# Minibinder substitutions against a DUF6998 domain-containing protein

A tyrosine on a target loop, met by side chains from several parts of the binder, was the landmark of this site. The target was a DUF6998 domain-containing protein from Mycobacteriales, and the binder was a helical protein of 89 residues.

Target sequence: MHTLNRYRGTGPTGRDAPETRDRDTVTNPGYDPSTRSTPQLLQEWAAIMRELRHRDVVRTNNNPVGDIAEAIVHEYYGGERGGFSQAGWDIRSPEGHRIQVKGMRLTPTTKSRNLSPIRDSDYDFVVVVIFNEDFHVIEALRMSRNTVEEQFSHRAYVNGRIISVTAALRQHPGVEIVDLVPAYHRLHS

Starting binder: MFRSVEELYEYLVEQVARLTGRTRRQAAETILKYLNDQAAEGGKSPREIAEAYVEEFMMEVEDEQREQITEAVARNLPALMAEIARRLQ

Predicted complex (target, then binder):
């Protein structure tokens, strides 16, 4: 991700990013949430969510993890995104593959590794996007419908199959690591 | 926090109906069956049953809210099951 994109045929300036003793740069004093009132934080949160919706990265006003995962996977594969109630798949690639997208945000207190249910077989493969607390992409897994159905039984209570993102799943030969970090950084570029 | 068992019921049924794609009545039946099955296994406290419920149905809910739901279900488990049964009749 450290590709310089502003070369114009001039020689280097001695380094790609400025290093400075400016304390404003080191401490970044322009934003400190602990100094904001609760109403200020709520207003700032709303403004951020409106901008993310404007960028078509988020489609809801609530927990955006799934929407962000879909935006990244769409950036990676191209094609079209499904509608709100599209069953089975979230993205149809230019090659015609039907892609189910699942997202998970891991915080220090996160205990569950279960994703939301997949309720039918109307997809070709699933991509799981895993975020840290700050919404950086830390991992992405791809597996075919056959792998999902082989590894995860249909569960009657939830009316679907639940992928559990465990160490064993990561080691399964049908599960492929996908590098989505470049696509994440290209959102709204 | 929930202010009543009825409010908790409405929340849980709505969440499970959305999660499963079932009707609200089917969701209520699903919840009651699940809670009964967990209790029938024996050796589980109301807290342990509530934790199992949240793990099964609340994967789309933020972790802080999951804890609030766990506490509400655990604290109200007999009353919640009775309320669901009453509404299904």
């Amino acid at each position: 991700m450290h590709t310089l994109n502003r070369y114009r045929g001039t020689g280097p300036t001695g380094r790609d990013a400025p290093e400075t003793r400016d304390r404003d740069t080191v401490t970044n004093p322009g934003y400190d949430p602990s100094t904001r009132s609760t109403p200020q934080l709520l207003q700032e949160w709303a403004a951020i969510m409106r901008e993310l919706r404007h960028r078509d990265v988020v489609r809801t006003n609530n927990n955006p993890v799934g929407d962000i995962a879909e935006a990244i996977v769409h950036e990676y594969y191209g094609g079209e995104r499904g509608g709100f109630s599209q069953a089975g798949w979230d993205i149809r690639s230019p090659e015609g593959h039907r892609i189910q997208v699942k997202g998970m945000r891991l915080t220090p207190t996160t205990k569950s590794r279960n994703l939301s249910p997949i309720r039918d077989s109307d997809y070709d493969f699933v991509v799981v996007v895993i975020f840290n607390e700050d919404f950086h992409v830390i991992e992405a897994l791809r597996m075919s419908r056959n792998t999902v159905e082989e590894q995860f039984s249909h569960r009657a209570y939830v009316n679907g199959r639940i992928i559990s993102v465990t160490a064993a799943l990561r080691q399964h030969p049908g599960v492929e690591i996908v590098d989505l970090v470049p696509a994440y950084h290209r959102l709204h570029s | 926090m929930f202010r009543s068992v009825e409010e908790l019921y409405e929340y849980l049924v709505e969440q499970v109906a959305r999660l499963t794609g079932r009707t609200r009545r089917q969701a209520a039946e699903t919840i009651l069956k699940y809670l009964n099955d967990q209790a029938a296994e024996g050796g589980k406290s109301p807290r342990e049953i509530a934790e199992a419920y949240v793990e099964e149905f609340m994967m789309e809910v933020e972790d802080e809210q999951r804890e609030q739901i766990t506490e509400a279900v655990a604290r109200n488990l007999p009353a919640l099951m009775a309320e669901i049964a009453r509404r299904l009749q």

The tyrosine, Y157, lay in a stretch from R155 to N159. The site also took in the target's loop residues from T107 to R119, along with N63, I162 and the strand residue R105. A script applied substitutions to the baseline, meaning the best design so far. All structures and binding effects here were a model's predictions, and none was measured.

## D37L

With D37L, the binder was predicted to bind the target less readily. D37, in helix 2, had hydrogen bonded to target Y157, and the leucine design could not be placed reliably on the target. Leucine's inability to make that bond may have been the cause. The starting binder remained the baseline.

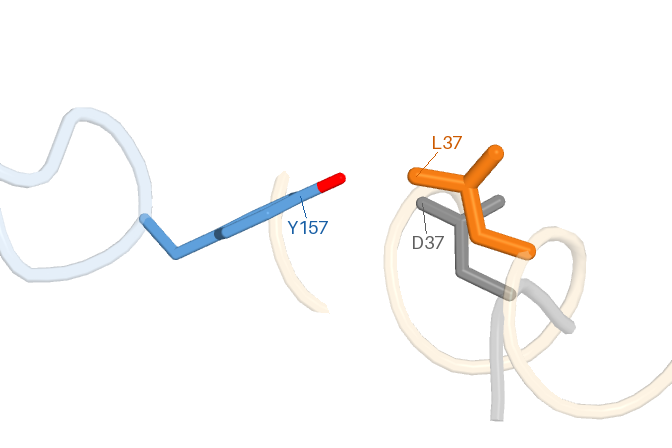
D37L beside target Y157, with the old side chain in gray, the new one in orange and target residues in blue. These views use one predicted model apiece and draw its polar contacts as dashes; the text counts only contacts that most of the models share.

## R22Y

For R22Y, predicted binding improved. In the loop after helix 1, arginine had hydrogen bonded to the target backbone at A156 and Y157 and rested against N159. Tyrosine kept the A156 bond and the N159 contact. Despite the lost bond, its rigid ring perhaps fitted this surface better than a flexible, charged chain. R22Y entered the baseline.

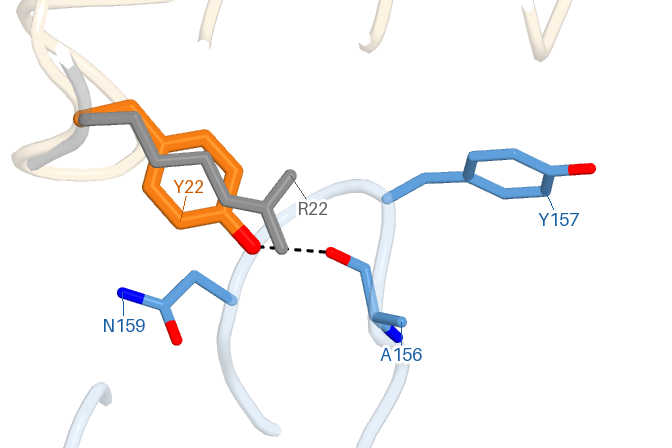
R22Y with target A156, Y157 and N159.

## L19V/M59F

L19V/M59F strengthened the modelled interaction. In helix 1, the smaller valine kept leucine's contact with target P117 but gave up V158. In the loop after helix 3, phenylalanine retained methionine's contacts with target N114, L115, S116 and I162 and also reached P117. Binder E60 moved from target S116 to a hydrogen bond with N63.

The ring plausibly filled this partly nonpolar patch better, although neither substitution was tested alone. Both were carried forward.

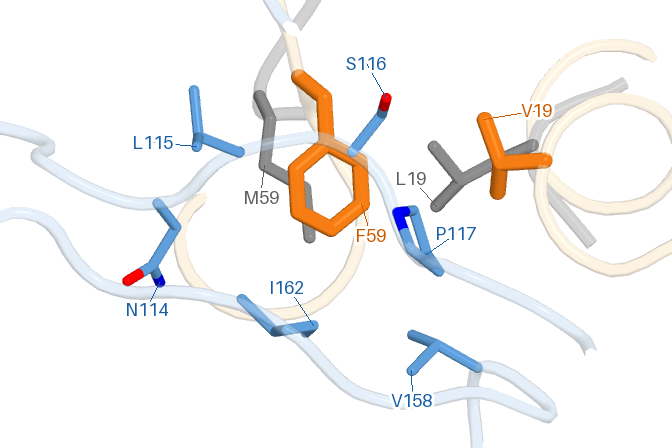
L19V/M59F with target N114, L115, S116, P117, V158 and I162.

## E56Q

E56Q likely left complex formation about the same. Glutamine at this helix 3 position still leaned on target Y157 but lost glutamate's salt bridge to R155, while binder E60 gained a hydrogen bond to target S116. The salt bridge therefore seemed dispensable. The baseline kept E56.

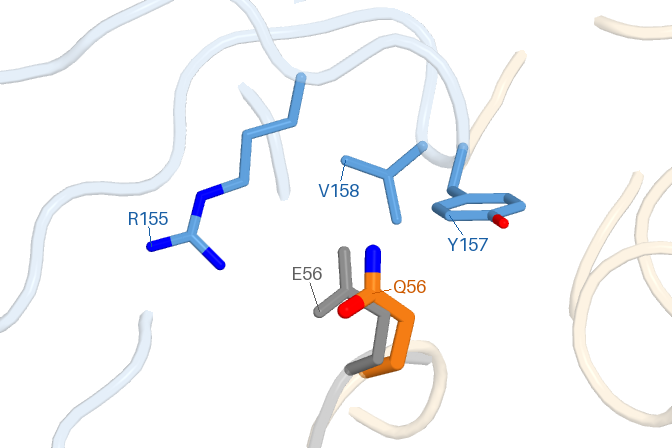
E56Q with target R155, Y157 and V158.

## Y22K/E55D

Carrying Y22K/E55D, the binder was expected to engage the target less readily. Lysine lost tyrosine's hydrogen bond to target A156 and only grazed that loop. In helix 3, aspartate, one carbon shorter than glutamate, no longer bonded to target N114. Binder D63 also lost its bond to target T107. Any of these losses could have mattered, and the pair was dropped.

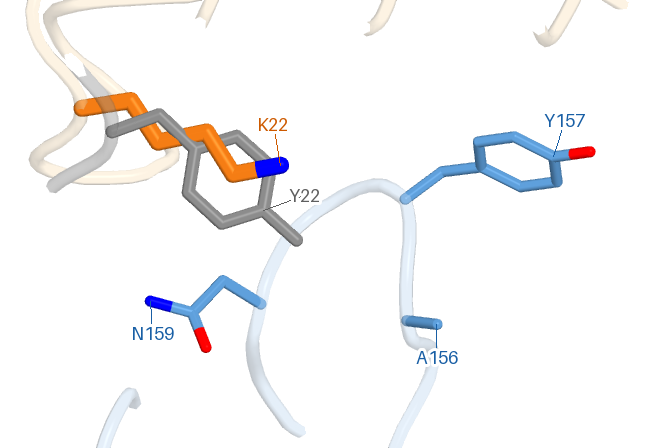
Y22K with target A156, Y157 and N159.

## F57Y/E60M

Under F57Y/E60M, predicted binding suffered greatly. F57, in helix 3, had lain against target Y157 and V158, and loop residue E60 had hydrogen bonded to target N63. The model found no dependable arrangement for the new complex. An added hydroxyl may have crowded the packing at 57, or the polar group at 60 may have been missed. Neither substitution was kept.

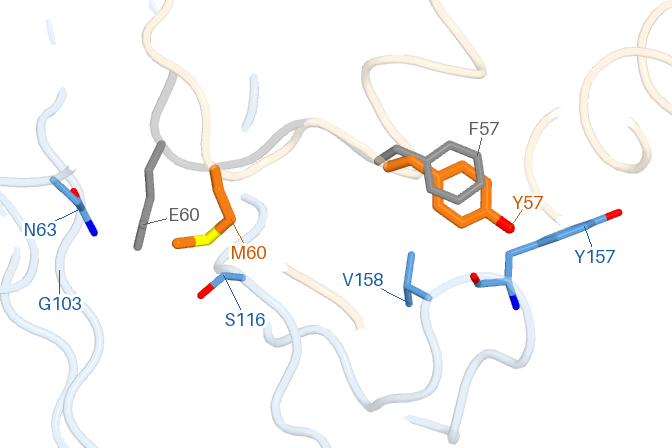
F57Y/E60M laid onto the baseline's pose, with target N63, G103, S116, Y157 and V158.

## E56M

E56M made the computed interaction stronger. Methionine gave up the salt bridge to target R155 and settled against both Y157 and V158. Binder T30 switched from packing against Y157 to hydrogen bonding with its backbone, and E55 added a backbone bond to target N114.

Since removing the charge with glutamine had changed little, the gain probably came from methionine's nonpolar character and the adjustments around it. M56 joined the baseline.

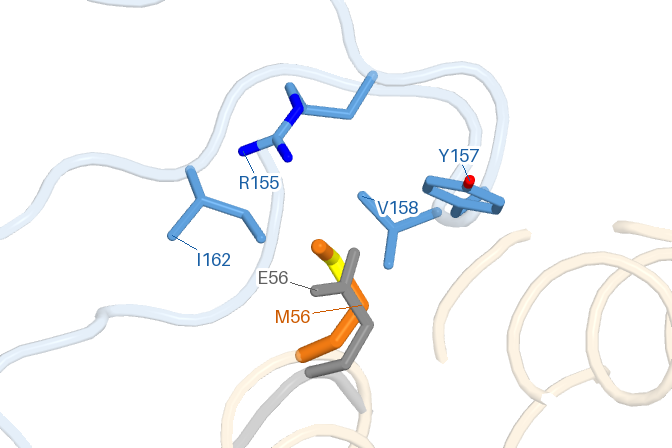
E56M with target R155, Y157, V158 and I162.

## V19I/M56R

V19I/M56R was predicted to disfavor complex formation strongly. V19 had touched target P117, and M56 had covered Y157 and V158, but the new design yielded no trustworthy pose. Arginine would have brought a positive charge near target R155, a plausible penalty, though the bulkier isoleucine could not be excluded as a cause. The baseline stood.

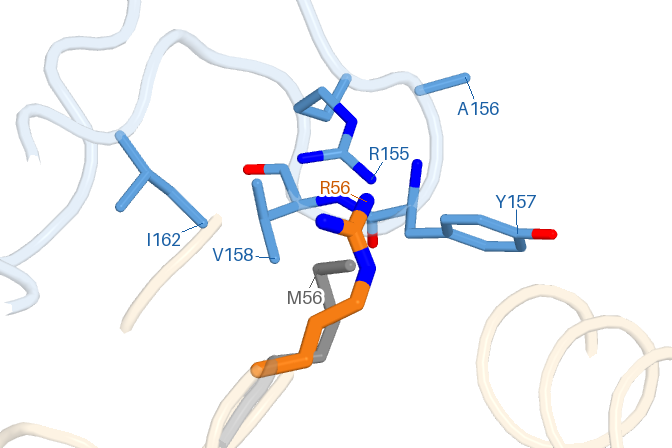
M56R laid onto the baseline's pose, with target R155, A156, Y157, V158 and I162.

## E55Q

With E55Q, the modelled binder took to the target less readily. Glutamate had bonded to target N114 through both side chain and backbone, whereas glutamine scarcely reached it. Binder T30 also slipped from its Y157 backbone bond back to simple packing. Together with the earlier aspartate design, this suggested that the position needed both glutamate's length and its carboxylate. E55 stayed.

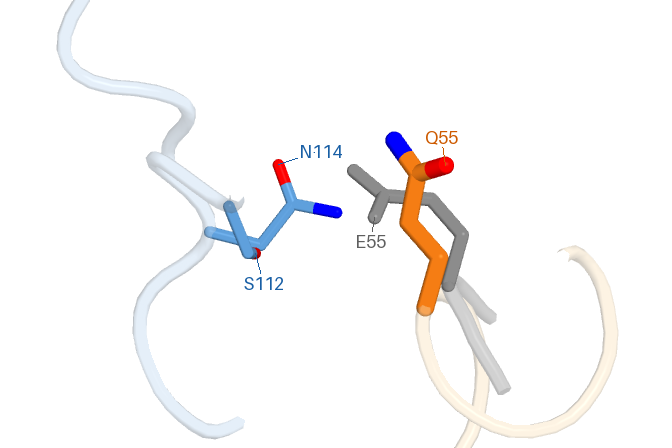
E55Q with target S112 and N114.

## Q15R/F57M

In the case of Q15R/F57M, computed binding improved. Position 15, in helix 1, made no lasting target contact with either side chain. Methionine at 57 kept phenylalanine's contact with target V158 but left Y157. Elsewhere, binder T30 added packing against Y157 and D63 gained a hydrogen bond to target T110, while M56 drew away from Y157 and F59 from N114.

These mixed changes did not clearly explain the gain or show which substitution produced it. Both entered the baseline.

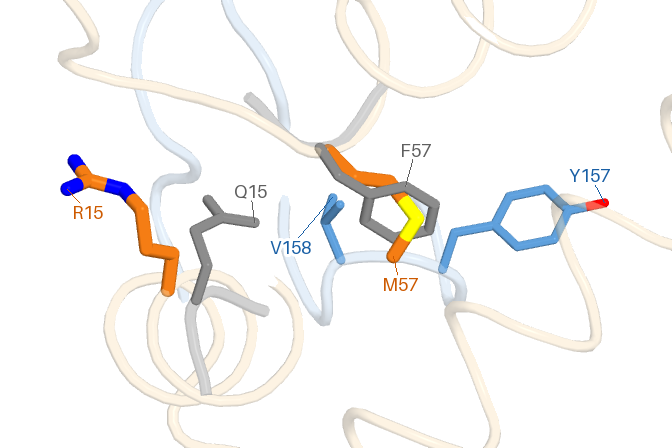
Q15R/F57M with target Y157 and V158.

## Y22T/D63L

Y22T/D63L greatly weakened the predicted interaction. The short threonine lost tyrosine's hold on target A156 and N159. D63, in helix 4, had hydrogen bonded to target T107, T109 and T110, whereas leucine merely rested against T109 and K111. Binder T30 and E55 also lost bonds, to target Y157 and S112 respectively.

A cluster of hydroxyls would be expected to suit a carboxylate better than a hydrocarbon, but the cost could not be divided between the substitutions. Both were discarded.

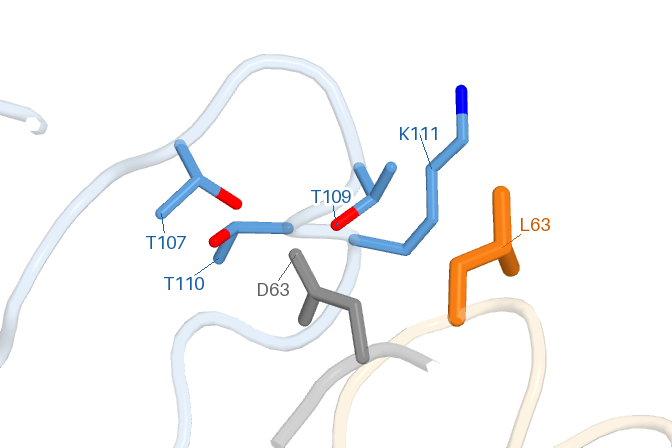
D63L with target T107, T109, T110 and K111.

## Y34H

Y34H likely had little effect on complex formation. Histidine in helix 2 lay against target Y157 as tyrosine had, so a smaller ring apparently sufficed. Binder M56 and M57 regained contact with Y157, while E60 stopped packing against target N63. The baseline retained Y34.

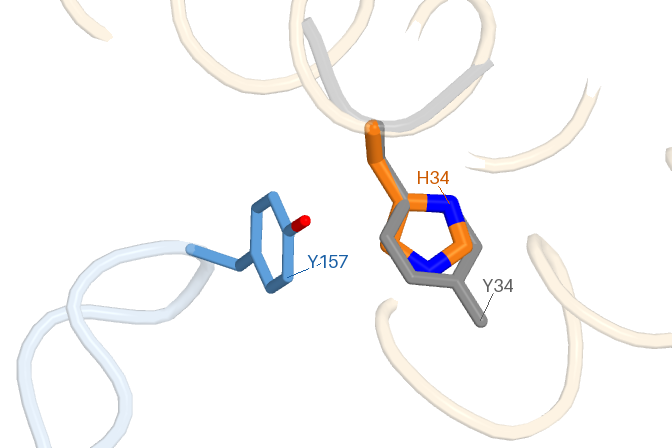
Y34H with target Y157.

## E60R

Given E60R, the binder was predicted to bind about as before. Arginine exchanged glutamate's contact with target N63 for a hydrogen bond to S116 and came near the like-charged K102. The new bond may have offset the drawbacks, or this loop position may simply have mattered little. E60 was retained.

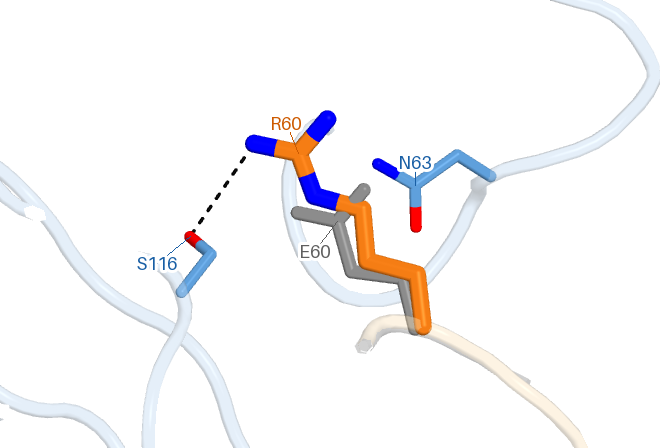
E60R with target N63 and S116.

## Y22R/K33A

For Y22R/K33A, modelled binding suffered. Arginine again bonded to the target backbone at both A156 and Y157. In helix 2, alanine lacked the long chain that lysine had laid against Y157. Binder T30 lost its Y157 backbone bond, and M57 shifted from target V158 to Y157.

The earlier R22Y result suggested that restoring arginine contributed to the decline, leaving the cost of K33A uncertain. The baseline was unchanged.

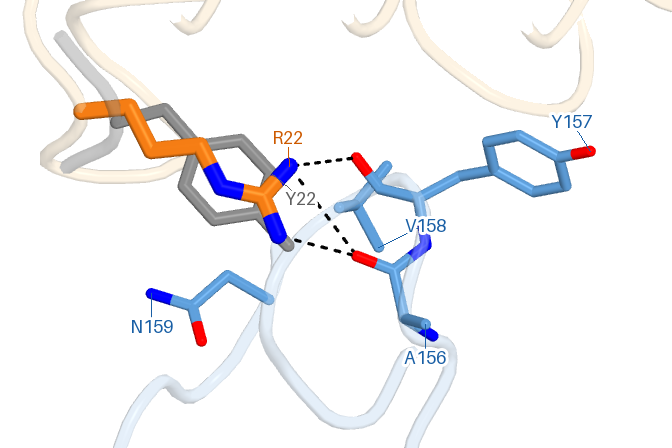
Y22R with target A156, Y157, V158 and N159.

## D37E/M56E

D37E/M56E weakened the computed interaction. The longer glutamate at 37 preserved the hydrogen bond to target Y157. At 56, where methionine by now only brushed the target, glutamate restored the salt bridge to R155. These contacts did not account for the decline, although it agreed with the earlier preference for methionine at 56. Neither substitution was adopted.

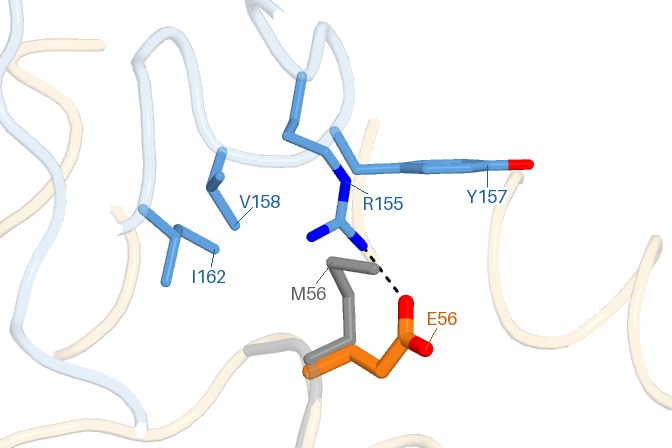
M56E with target R155, Y157, V158 and I162.

## The resulting binder

The best design was the one produced by Q15R/F57M. It carried Q15R/L19V/R22Y/E56M/F57M/M59F and was predicted to bind far better than the starting binder, with a confidently modelled interface.

Final sequence: MFRSVEELYEYLVERVARVTGYTRRQAAETILKYLNDQAAEGGKSPREIAEAYVEMMMFEVEDEQREQITEAVARNLPALMAEIARRLQ

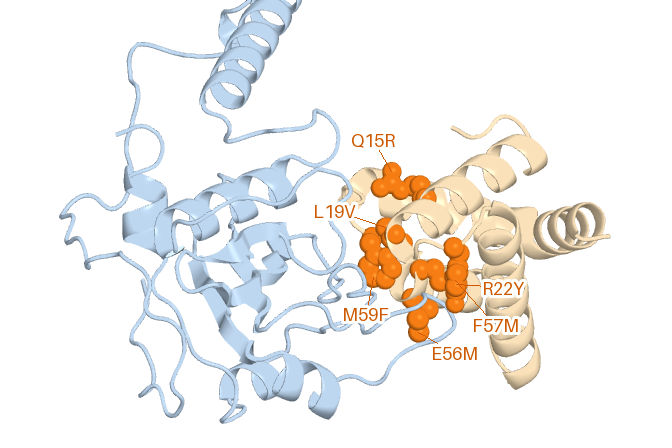
The whole final complex, with the target in pale blue, the binder in pale orange and side chains that differ from the start as orange spheres.

## What the target wanted

The predictions favored enclosing target Y157 with binder T30, the long chain of K33, a ring at 34 (tyrosine or histidine) and a hydrogen-bonding aspartate at 37. Beside these, tyrosine at 22 was preferred to arginine against target A156 and N159. Nonpolar side chains suited the neighboring surface: M57 on target V158, V19 on P117 and F59 across L115, S116, P117 and I162, though all three arrived in paired substitutions. Methionine was favored at 56 even without a salt bridge.

The polar part of the site was best met by carboxylates, with binder E55 at target S112 and N114, and D63 at T107, T109 and T110. Binder E62 paired with target R105 but was never varied, while position 60 tolerated either charge.

The clearest things to avoid were leucine at 37 and glutamine at 55. Evidence from paired substitutions also cautioned against arginine at 56, tyrosine at 57, aspartate at 55, leucine at 63, and lysine or threonine at 22. An extra hydrogen bond or salt bridge did not by itself ensure better predicted binding.